# Fitting a nanobody to a DUF721 domain

How does a binder grip a surface where small nonpolar patches sit among charged side chains? Covering the patches sheds water favorably, but any polar group buried along the way needs a new partner. A largely helical site on a DUF721 domain-containing protein from Acidihalobacter poses this problem.

Target sequence: MRKINSFLPTELLAQASRYDVITQLLRASLPERLAQHAWYGGTLGEHIIVITDSGNWVTPLRFEQASILAHLRNEAGINAVRISIKVSPDPIPSER

Starting nanobody: QVQLVESGGGSVQPGESLRLSCQASGRIDNIAVGAWYRQAPGKQRELVARILSDGIIRYGDSAWGRFTISRDNTRNTVYLQMTSLNVEDTAVYYCNGLIRDRDVGGRLVDYWGRGTQVTVSS

Predicted structure:
């Protein structure tokens, strides 16, 4: 682990660390130019939430749905049947 | 404790080749994603290549056509074969891995190596 953060409660830090790891898995399944615009936003029901920083990436991310679902199932044990894409200009949850 | 150890860096002349190796030590179940990054002086770190456990490979822009990533799961090792090196490839090369670490219950953990210097100069 390169990141040390003693100012956060252990549970919150652990959760943030898990989202970062799943984001890296998600990005690993994508072409590099697209990967830089994708974040894991958690699971809601049977959907994986994929956050992106611009609407320009929605269609390309939709095309990668099968790859994302398969990779996260195989490597993170996340069993979802589709992705939900959310556009957020500031996708990093909070460093505030 | 899992550690990533890079080897194979060094100084070469333009046009030559190098093979970098990254071995994951410790008690692991698998390497879910292996990757190489690099950082040249004054530049941001950039992806060189990554390889998934099922063999899917993604290359960064700088590596296209000249570098090949591969893995040996029996040795828990990820390789980067670099050919046709030029001065712009001079950088510290970092191994990165998303690894299932048995000592933490098989959870995926993000590990980084210390880096290995590659220098291309005439």
């Amino acid at each position: 682990m390169r990141k040390i953060n003693s100012f956060l409660p252990t549970e919150l830090l652990a959760q943030a660390s898990r989202y970062d790891v799943i984001t890296q898995l998600l990005r690993a399944s994508l072409p590099e130019r697209l990967a830089q615009h994708a974040w894991y936003g958690g699971t809601l029901g049977e959907h994986i939430i994929v956050i992106t920083d611009s609407g320009n990436w929605v269609t390309p991310l939709r095309f990668e749905q099968a790859s994302i679902l398969a990779h996260l199932r195989n490597e993170a044990g996340i069993n979802a049947v589709r992705i939900s894409i959310k556009v957020s200009p500031d996708p990093i949850p909070s460093e505030r | 404790q899992v550690q990533l150890v890079e080897s194979g860096g060094g100084s070469v002349q333009p046009g030559e080749s190098l093979r970098l190796s990254c071995q994951a030590s410790g008690r692991i179940d698998n390497i879910a994603v292996g990757a190489w990054y690099r950082q040249a002086p004054g530049k941001q770190r950039e992806l060189v290549a990554r390889i998934l456990s099922d063999g899917i490979i993604r290359y960064g822009d700088s590596a296209w056509g000249r570098f090949t990533i591969s893995r040996d799961n029996t040795r828990n090792t990820v390789y980067l074969q670099m050919t046709s090196l030029n001065v712009e490839d001079t950088a510290v090369y970092y191994c990165n891995g998303l690894i299932r670490d048995r000592d933490v219950g098989g959870r995926l953990v993000d590990y980084w190596g210390r880096g290995t210097q590659v220098t291309v100069s005439s």

Structures and outcomes here are all model predictions, so experiments might show different effects on binding. Residues are numbered sequentially along each chain, not by an antibody scheme. Every substitution is in the nanobody, and each candidate is built from and compared with the current lead, initially the starting design.

## CDR3 and the helical face

What does L108I, in CDR3, do?

Prediction: It is advantageous and becomes the current lead. The starting design has no reliable placement, whereas I108 rests against the target's V21, L25 and E75. Isoleucine branches closer to the backbone than leucine, which may suit this mostly nonpolar patch.

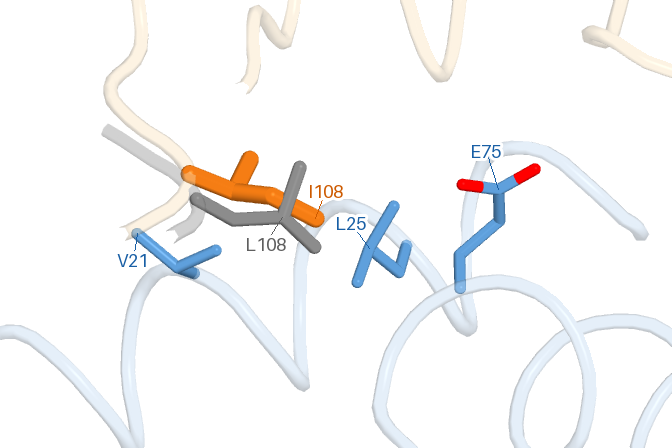
L108I near target V21, L25 and E75, with the old side chain gray, the new one orange and target residues blue. These views use one predicted model apiece and draw its polar contacts as dashes; only those that persist from model to model count as bonds in the text.

What about D110N, further along CDR3?

Prediction: The substitution is severely damaging. D110 only grazes the target's Q24, yet replacing its charge with a neutral amide leaves no dependable pose. So faint a contact does not explain the loss.

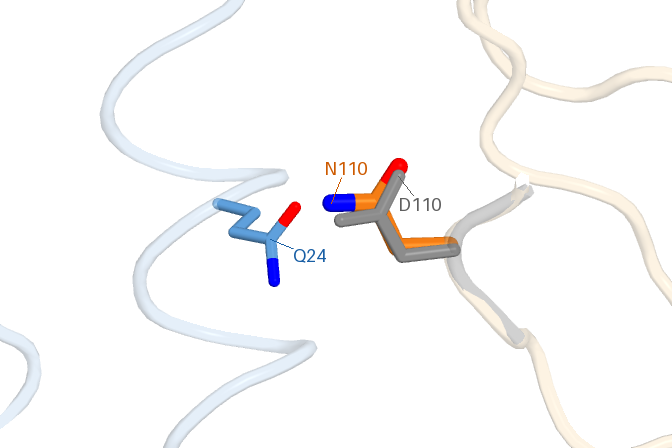
D110N overlaid on the lead's pose, near target Q24.

## The three loops across the site

How does V33M/L52N/R58L, spanning CDR1 and CDR2, fare?

Prediction: This candidate is damaging and cannot be placed reliably. In the lead, V33 and L52 cover the target's A28, with L52 also meeting H71. R58 lies against target L30 and P31, hydrogen-bonds to the S29 backbone and forms a salt bridge with E64. Any of the three changes could be responsible.

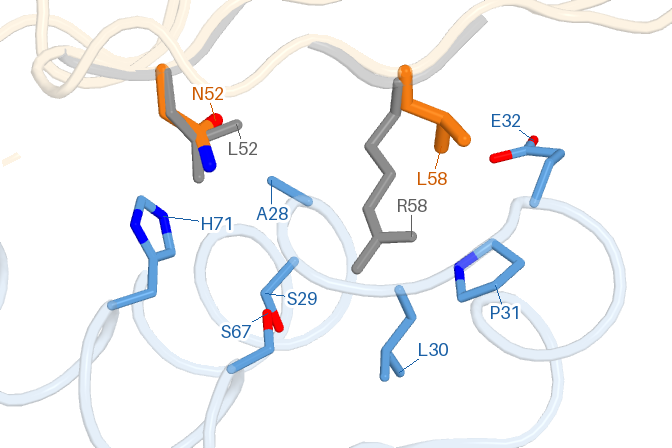
R58L and L52N on the lead's pose, with target A28, S29, L30, P31 and H71.

And S53R/L98W/I108Y, in CDR2 and CDR3?

Prediction: Severe damage results, and the pose becomes uncertain. The lead's S53 hydrogen-bonds to the target's E75, L98 sits on Q24 and L25, and I108 covers the neighboring patch. Two large rings may crowd that helix, though the substitutions are not separated here.

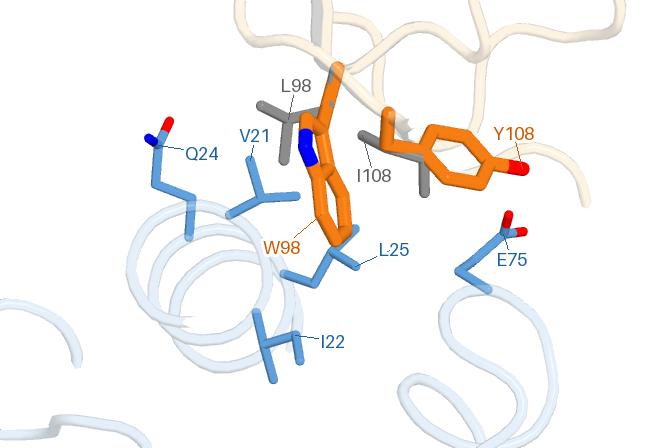
I108Y and L98W on the lead's pose, facing target V21, Q24, L25 and E75.

What happens with A32H in CDR1?

Prediction: It is strongly damaging. A32 nestles against the target's E75, and with histidine no convincing complex forms in the model. The imidazole ring may need more room than this spot offers.

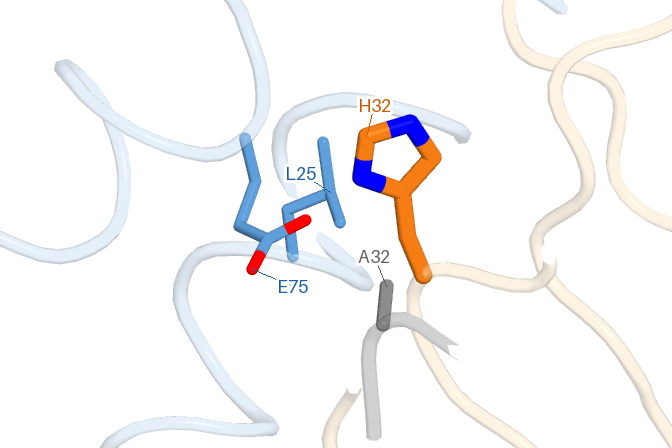
A32H beside target L25 and E75.

How does the nanobody respond to R100L in CDR3?

Prediction: The change is very damaging, leaving no settled pose. R100 holds the target's E75 twice, through a salt bridge and a hydrogen bond to its backbone. A leucine side chain can supply neither, which probably accounts for the loss.

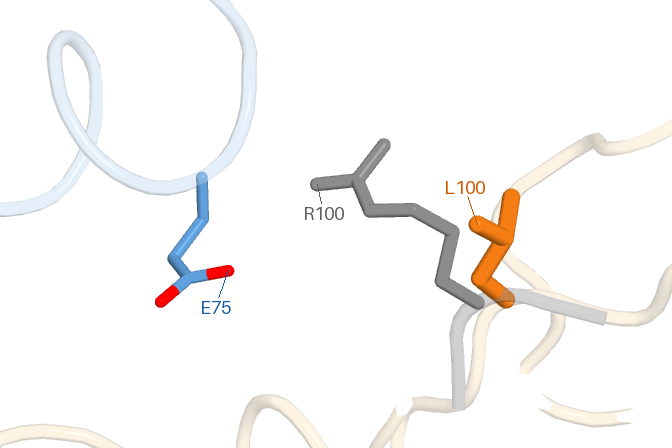
R100L on the lead's pose, next to target E75.

What comes of V33Y/R100K/D110H, across CDR1 and CDR3?

Prediction: Together they are severely damaging, and placement is unreliable. Tyrosine adds bulk where V33 meets the target's A28, lysine offers E75 fewer hydrogen-bond donors than R100, and histidine replaces the acid near Q24. Each is a plausible cause.

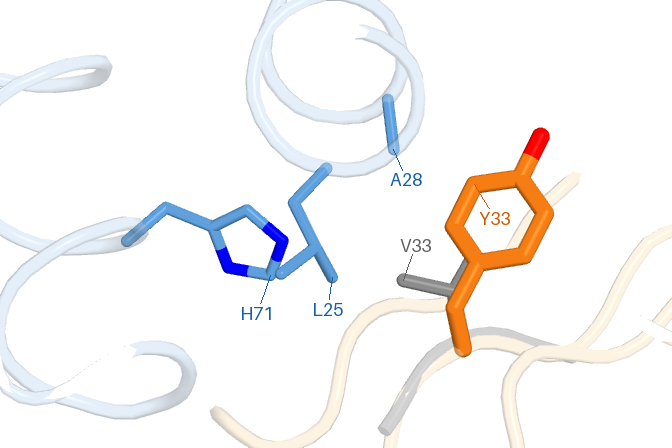
V33Y on the lead's pose, among target L25, A28 and H71.

## CDR2 and its neighbors on the target

What does R58L do by itself?

Prediction: It is severely damaging, more so than the earlier triple containing it, and again yields no trustworthy pose. Leucine could in principle cover the target's L30 and P31, but its side chain cannot bond to the S29 backbone or pair with E64.

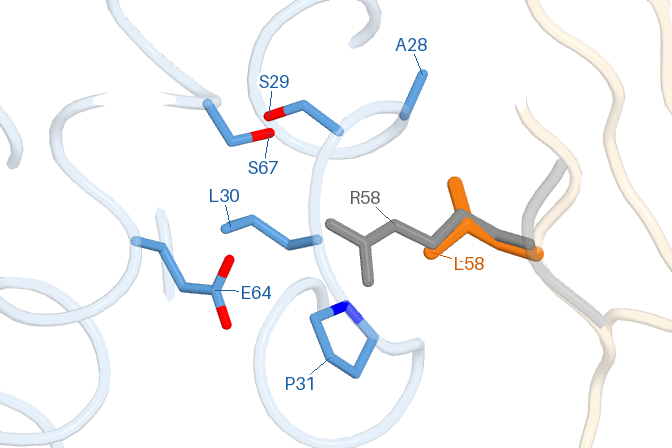
R58L near target S29, L30, P31 and E64.

How does R58Y compare?

Prediction: Tyrosine is tolerated, with essentially no change, so the lead stays. Y58 keeps the hydrogen bond to the target's S29 backbone and lies against S29, L30 and P31, while nanobody R50 gains a bond to the A28 backbone. The E64 salt bridge disappears, suggesting that backbone bonding with close packing matters more than charge.

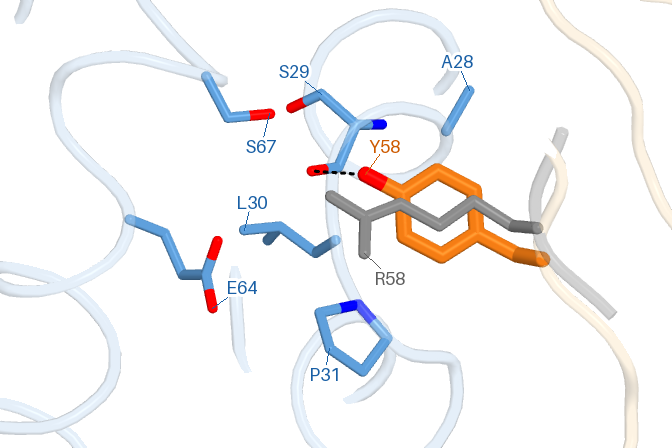
R58Y near target A28, S29, L30, P31 and E64.

What about S53R alone, in CDR2?

Prediction: This substitution is advantageous and joins L108I in the lead. Serine's hydrogen bond to the target's E75 gives way to a salt bridge plus packing, a natural match for an acidic side chain. The earlier triple's damage therefore probably involves L98W, I108Y or both.

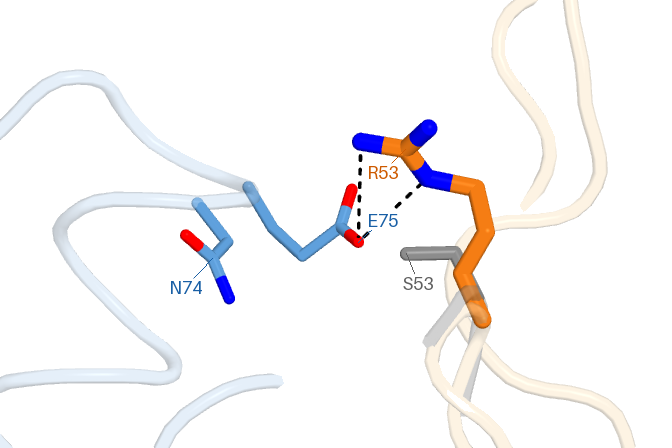
S53R beside target N74 and E75.

Where does A32V/R53K/R100K, touching all three loops, lead?

Prediction: The combination is strongly damaging. V32 still meets the target's E75, and K53 keeps the salt bridge but loses the packing. K100 only brushes E75, giving up both of arginine's bonds, and nanobody R58 loses its bridge to target E64. Positive charge alone seems insufficient, although no single substitution is isolated.

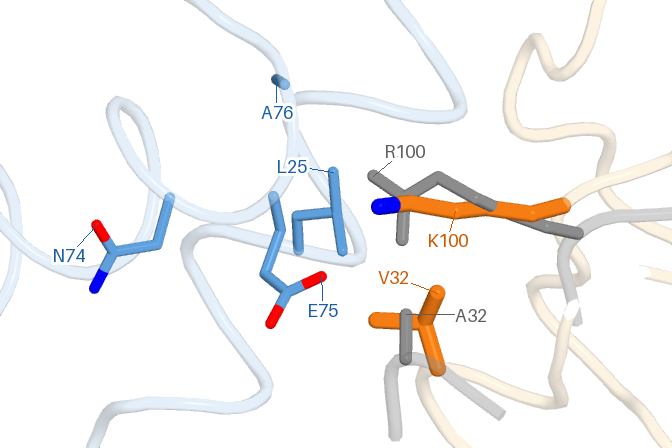
R100K and A32V around target L25, N74, E75 and A76.

How does A32I/L52Y/R58I, in CDR1 and CDR2, perform?

Prediction: It is severely damaging, with no clear placement. Larger side chains arrive where A32 meets the target's E75 and L52 meets A28 and H71, while I58 cannot repeat arginine's bond to the S29 backbone. Crowding and lost bonding may both contribute.

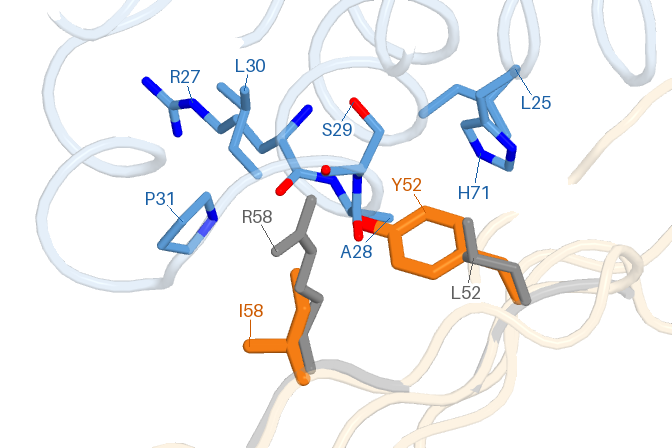
R58I and L52Y on the lead's pose, with target A28, S29, L30, P31 and H71.

## The helical face and its margins

What is the effect of L98G in CDR3?

Prediction: The effect is severely damaging, and the model no longer settles on a pose. L98 covers the target's Q24 and L25. Glycine removes that nonpolar cover and may also loosen the loop.

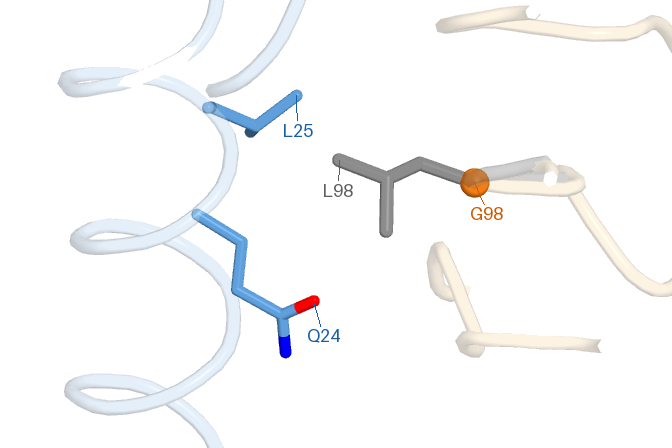
L98G on the lead's pose, opposite target Q24 and L25.

And L52F in CDR2?

Prediction: This too is strongly damaging. Leucine fits against the target's A28 and H71, but phenylalanine gives no dependable complex. Since both are hydrophobic, the broad, rigid ring is the likely difficulty.

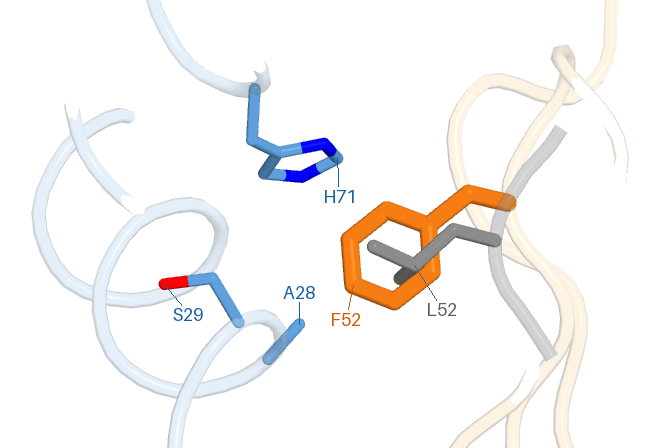
L52F near target A28, S29 and H71.

What follows from R107A in CDR3?

Prediction: It is tolerated, making no real difference, and is not carried forward. R107 only skims the target's A14 and R18, and alanine makes no lasting contact. This side chain appears to contribute little.

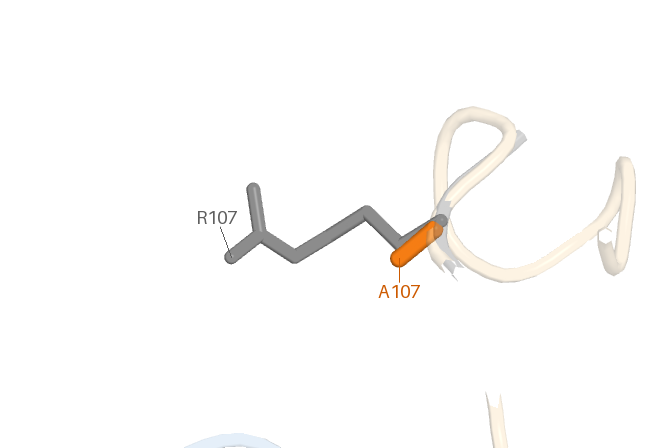
R107A with the earlier binder laid onto the new pose, and no target residue near enough to draw.

How does R58K/R100I/I108S, in CDR2 and CDR3, turn out?

Prediction: The trio is very damaging and leaves placement uncertain. Lysine alters the group bonding to the target's S29 backbone, isoleucine removes R100's bonds to E75, and serine withdraws nonpolar bulk from V21 and L25. Their separate shares are unknown.

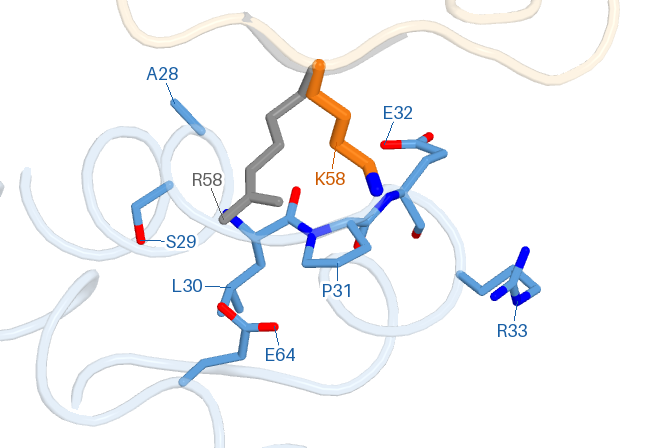
R58K on the lead's pose, near target S29, L30, P31 and E64.

## CDR1 and the polar edges

What does A32P do in CDR1?

Prediction: Proline is advantageous and enters the lead. P32 rests on the target's E75 as alanine does, while nanobody R53 stops packing against that residue. The contacts do not explain the gain; proline's compact ring may steady the loop without histidine's reach.

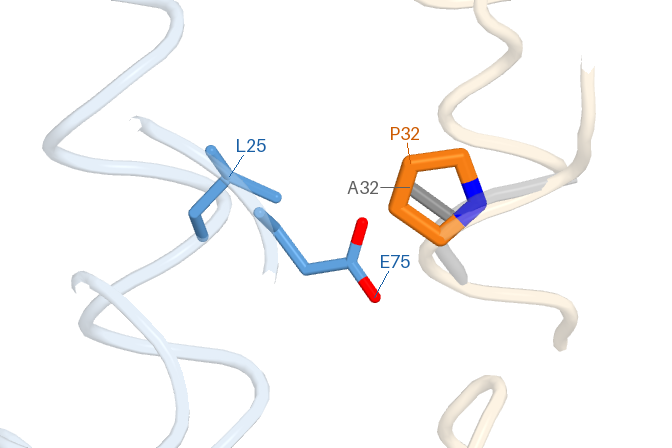
A32P beside target L25 and E75.

What about D110S in CDR3?

Prediction: It is damaging, so the lead is unchanged. Serine turns aspartate's glancing contact with the target's Q24 into a hydrogen bond, so an added bond is no guarantee of improvement. As with D110N, the missing negative charge might matter, but the contacts leave this unresolved.

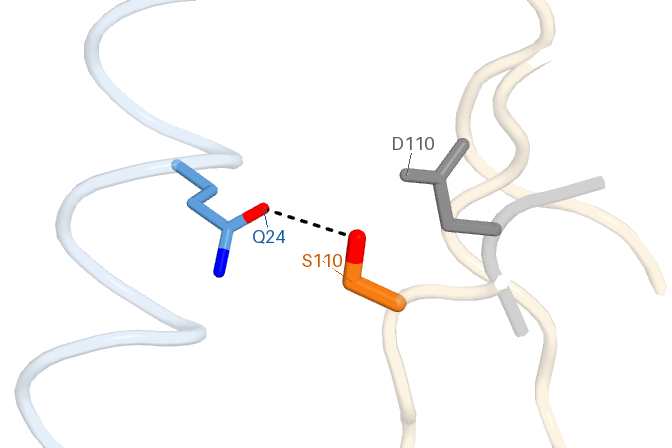
D110S next to target Q24.

How does L52R/R58H/D110S, in CDR2 and CDR3, fare?

Prediction: The combination is advantageous and becomes the lead. R52 keeps leucine's packing on the target's A28 and H71 and adds a hydrogen bond to H71. H58 lies against S29, L30 and P31 and bonds to the backbone of A28 and L30, in place of arginine's bonds to S29 and E64. S110 merely grazes target V21, and nanobody I108 loses contact with L25. Because D110S alone is damaging, the gain probably involves CDR2, though neither substitution there is tested singly.

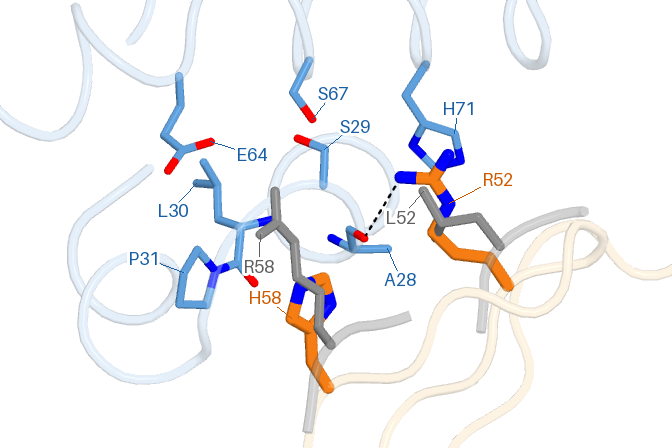
R58H and L52R among target A28, S29, L30, P31 and H71.

## The whole interface

The best design carries A32P/L52R/S53R/R58H/L108I/D110S. It is predicted to be far better than the start, with a confidently modelled interface.

Final nanobody: QVQLVESGGGSVQPGESLRLSCQASGRIDNIPVGAWYRQAPGKQRELVARIRRDGIIHYGDSAWGRFTISRDNTRNTVYLQMTSLNVEDTAVYYCNGLIRDRDVGGRIVSYWGRGTQVTVSS

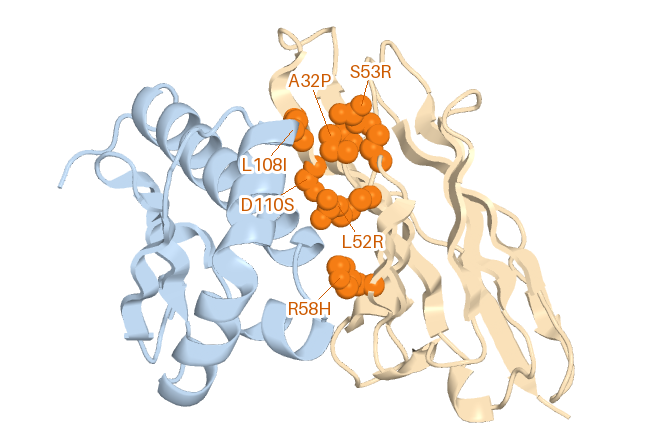
The final complex, with the target pale blue, the nanobody pale orange and side chains that differ from the start as orange spheres.

What does this target want? At its E75, the predictions favor arginines at nanobody positions 53 and 100, with compact proline at 32. On the helix bearing target V21, Q24, L25 and A28, they favor medium or small aliphatic side chains: I108, L98 and V33. Nanobody L47 and R50 also meet target E32, the latter through a salt bridge.

Along the target's A28 to P31 stretch, position 58 does best in the models when it both packs and hydrogen-bonds to backbone, as arginine, tyrosine and histidine do. At 52, leucine or the flexible arginine of the final design covers target A28 and H71.

The predictions argue against aliphatic replacements at 58 or 100, histidine at 32, phenylalanine at 52 and glycine at 98. Swapping arginine for lysine, or adding large rings along the helix, also looks risky, though only from combined substitutions. Position 107 appears dispensable, whereas 110 needs caution despite its faint contact.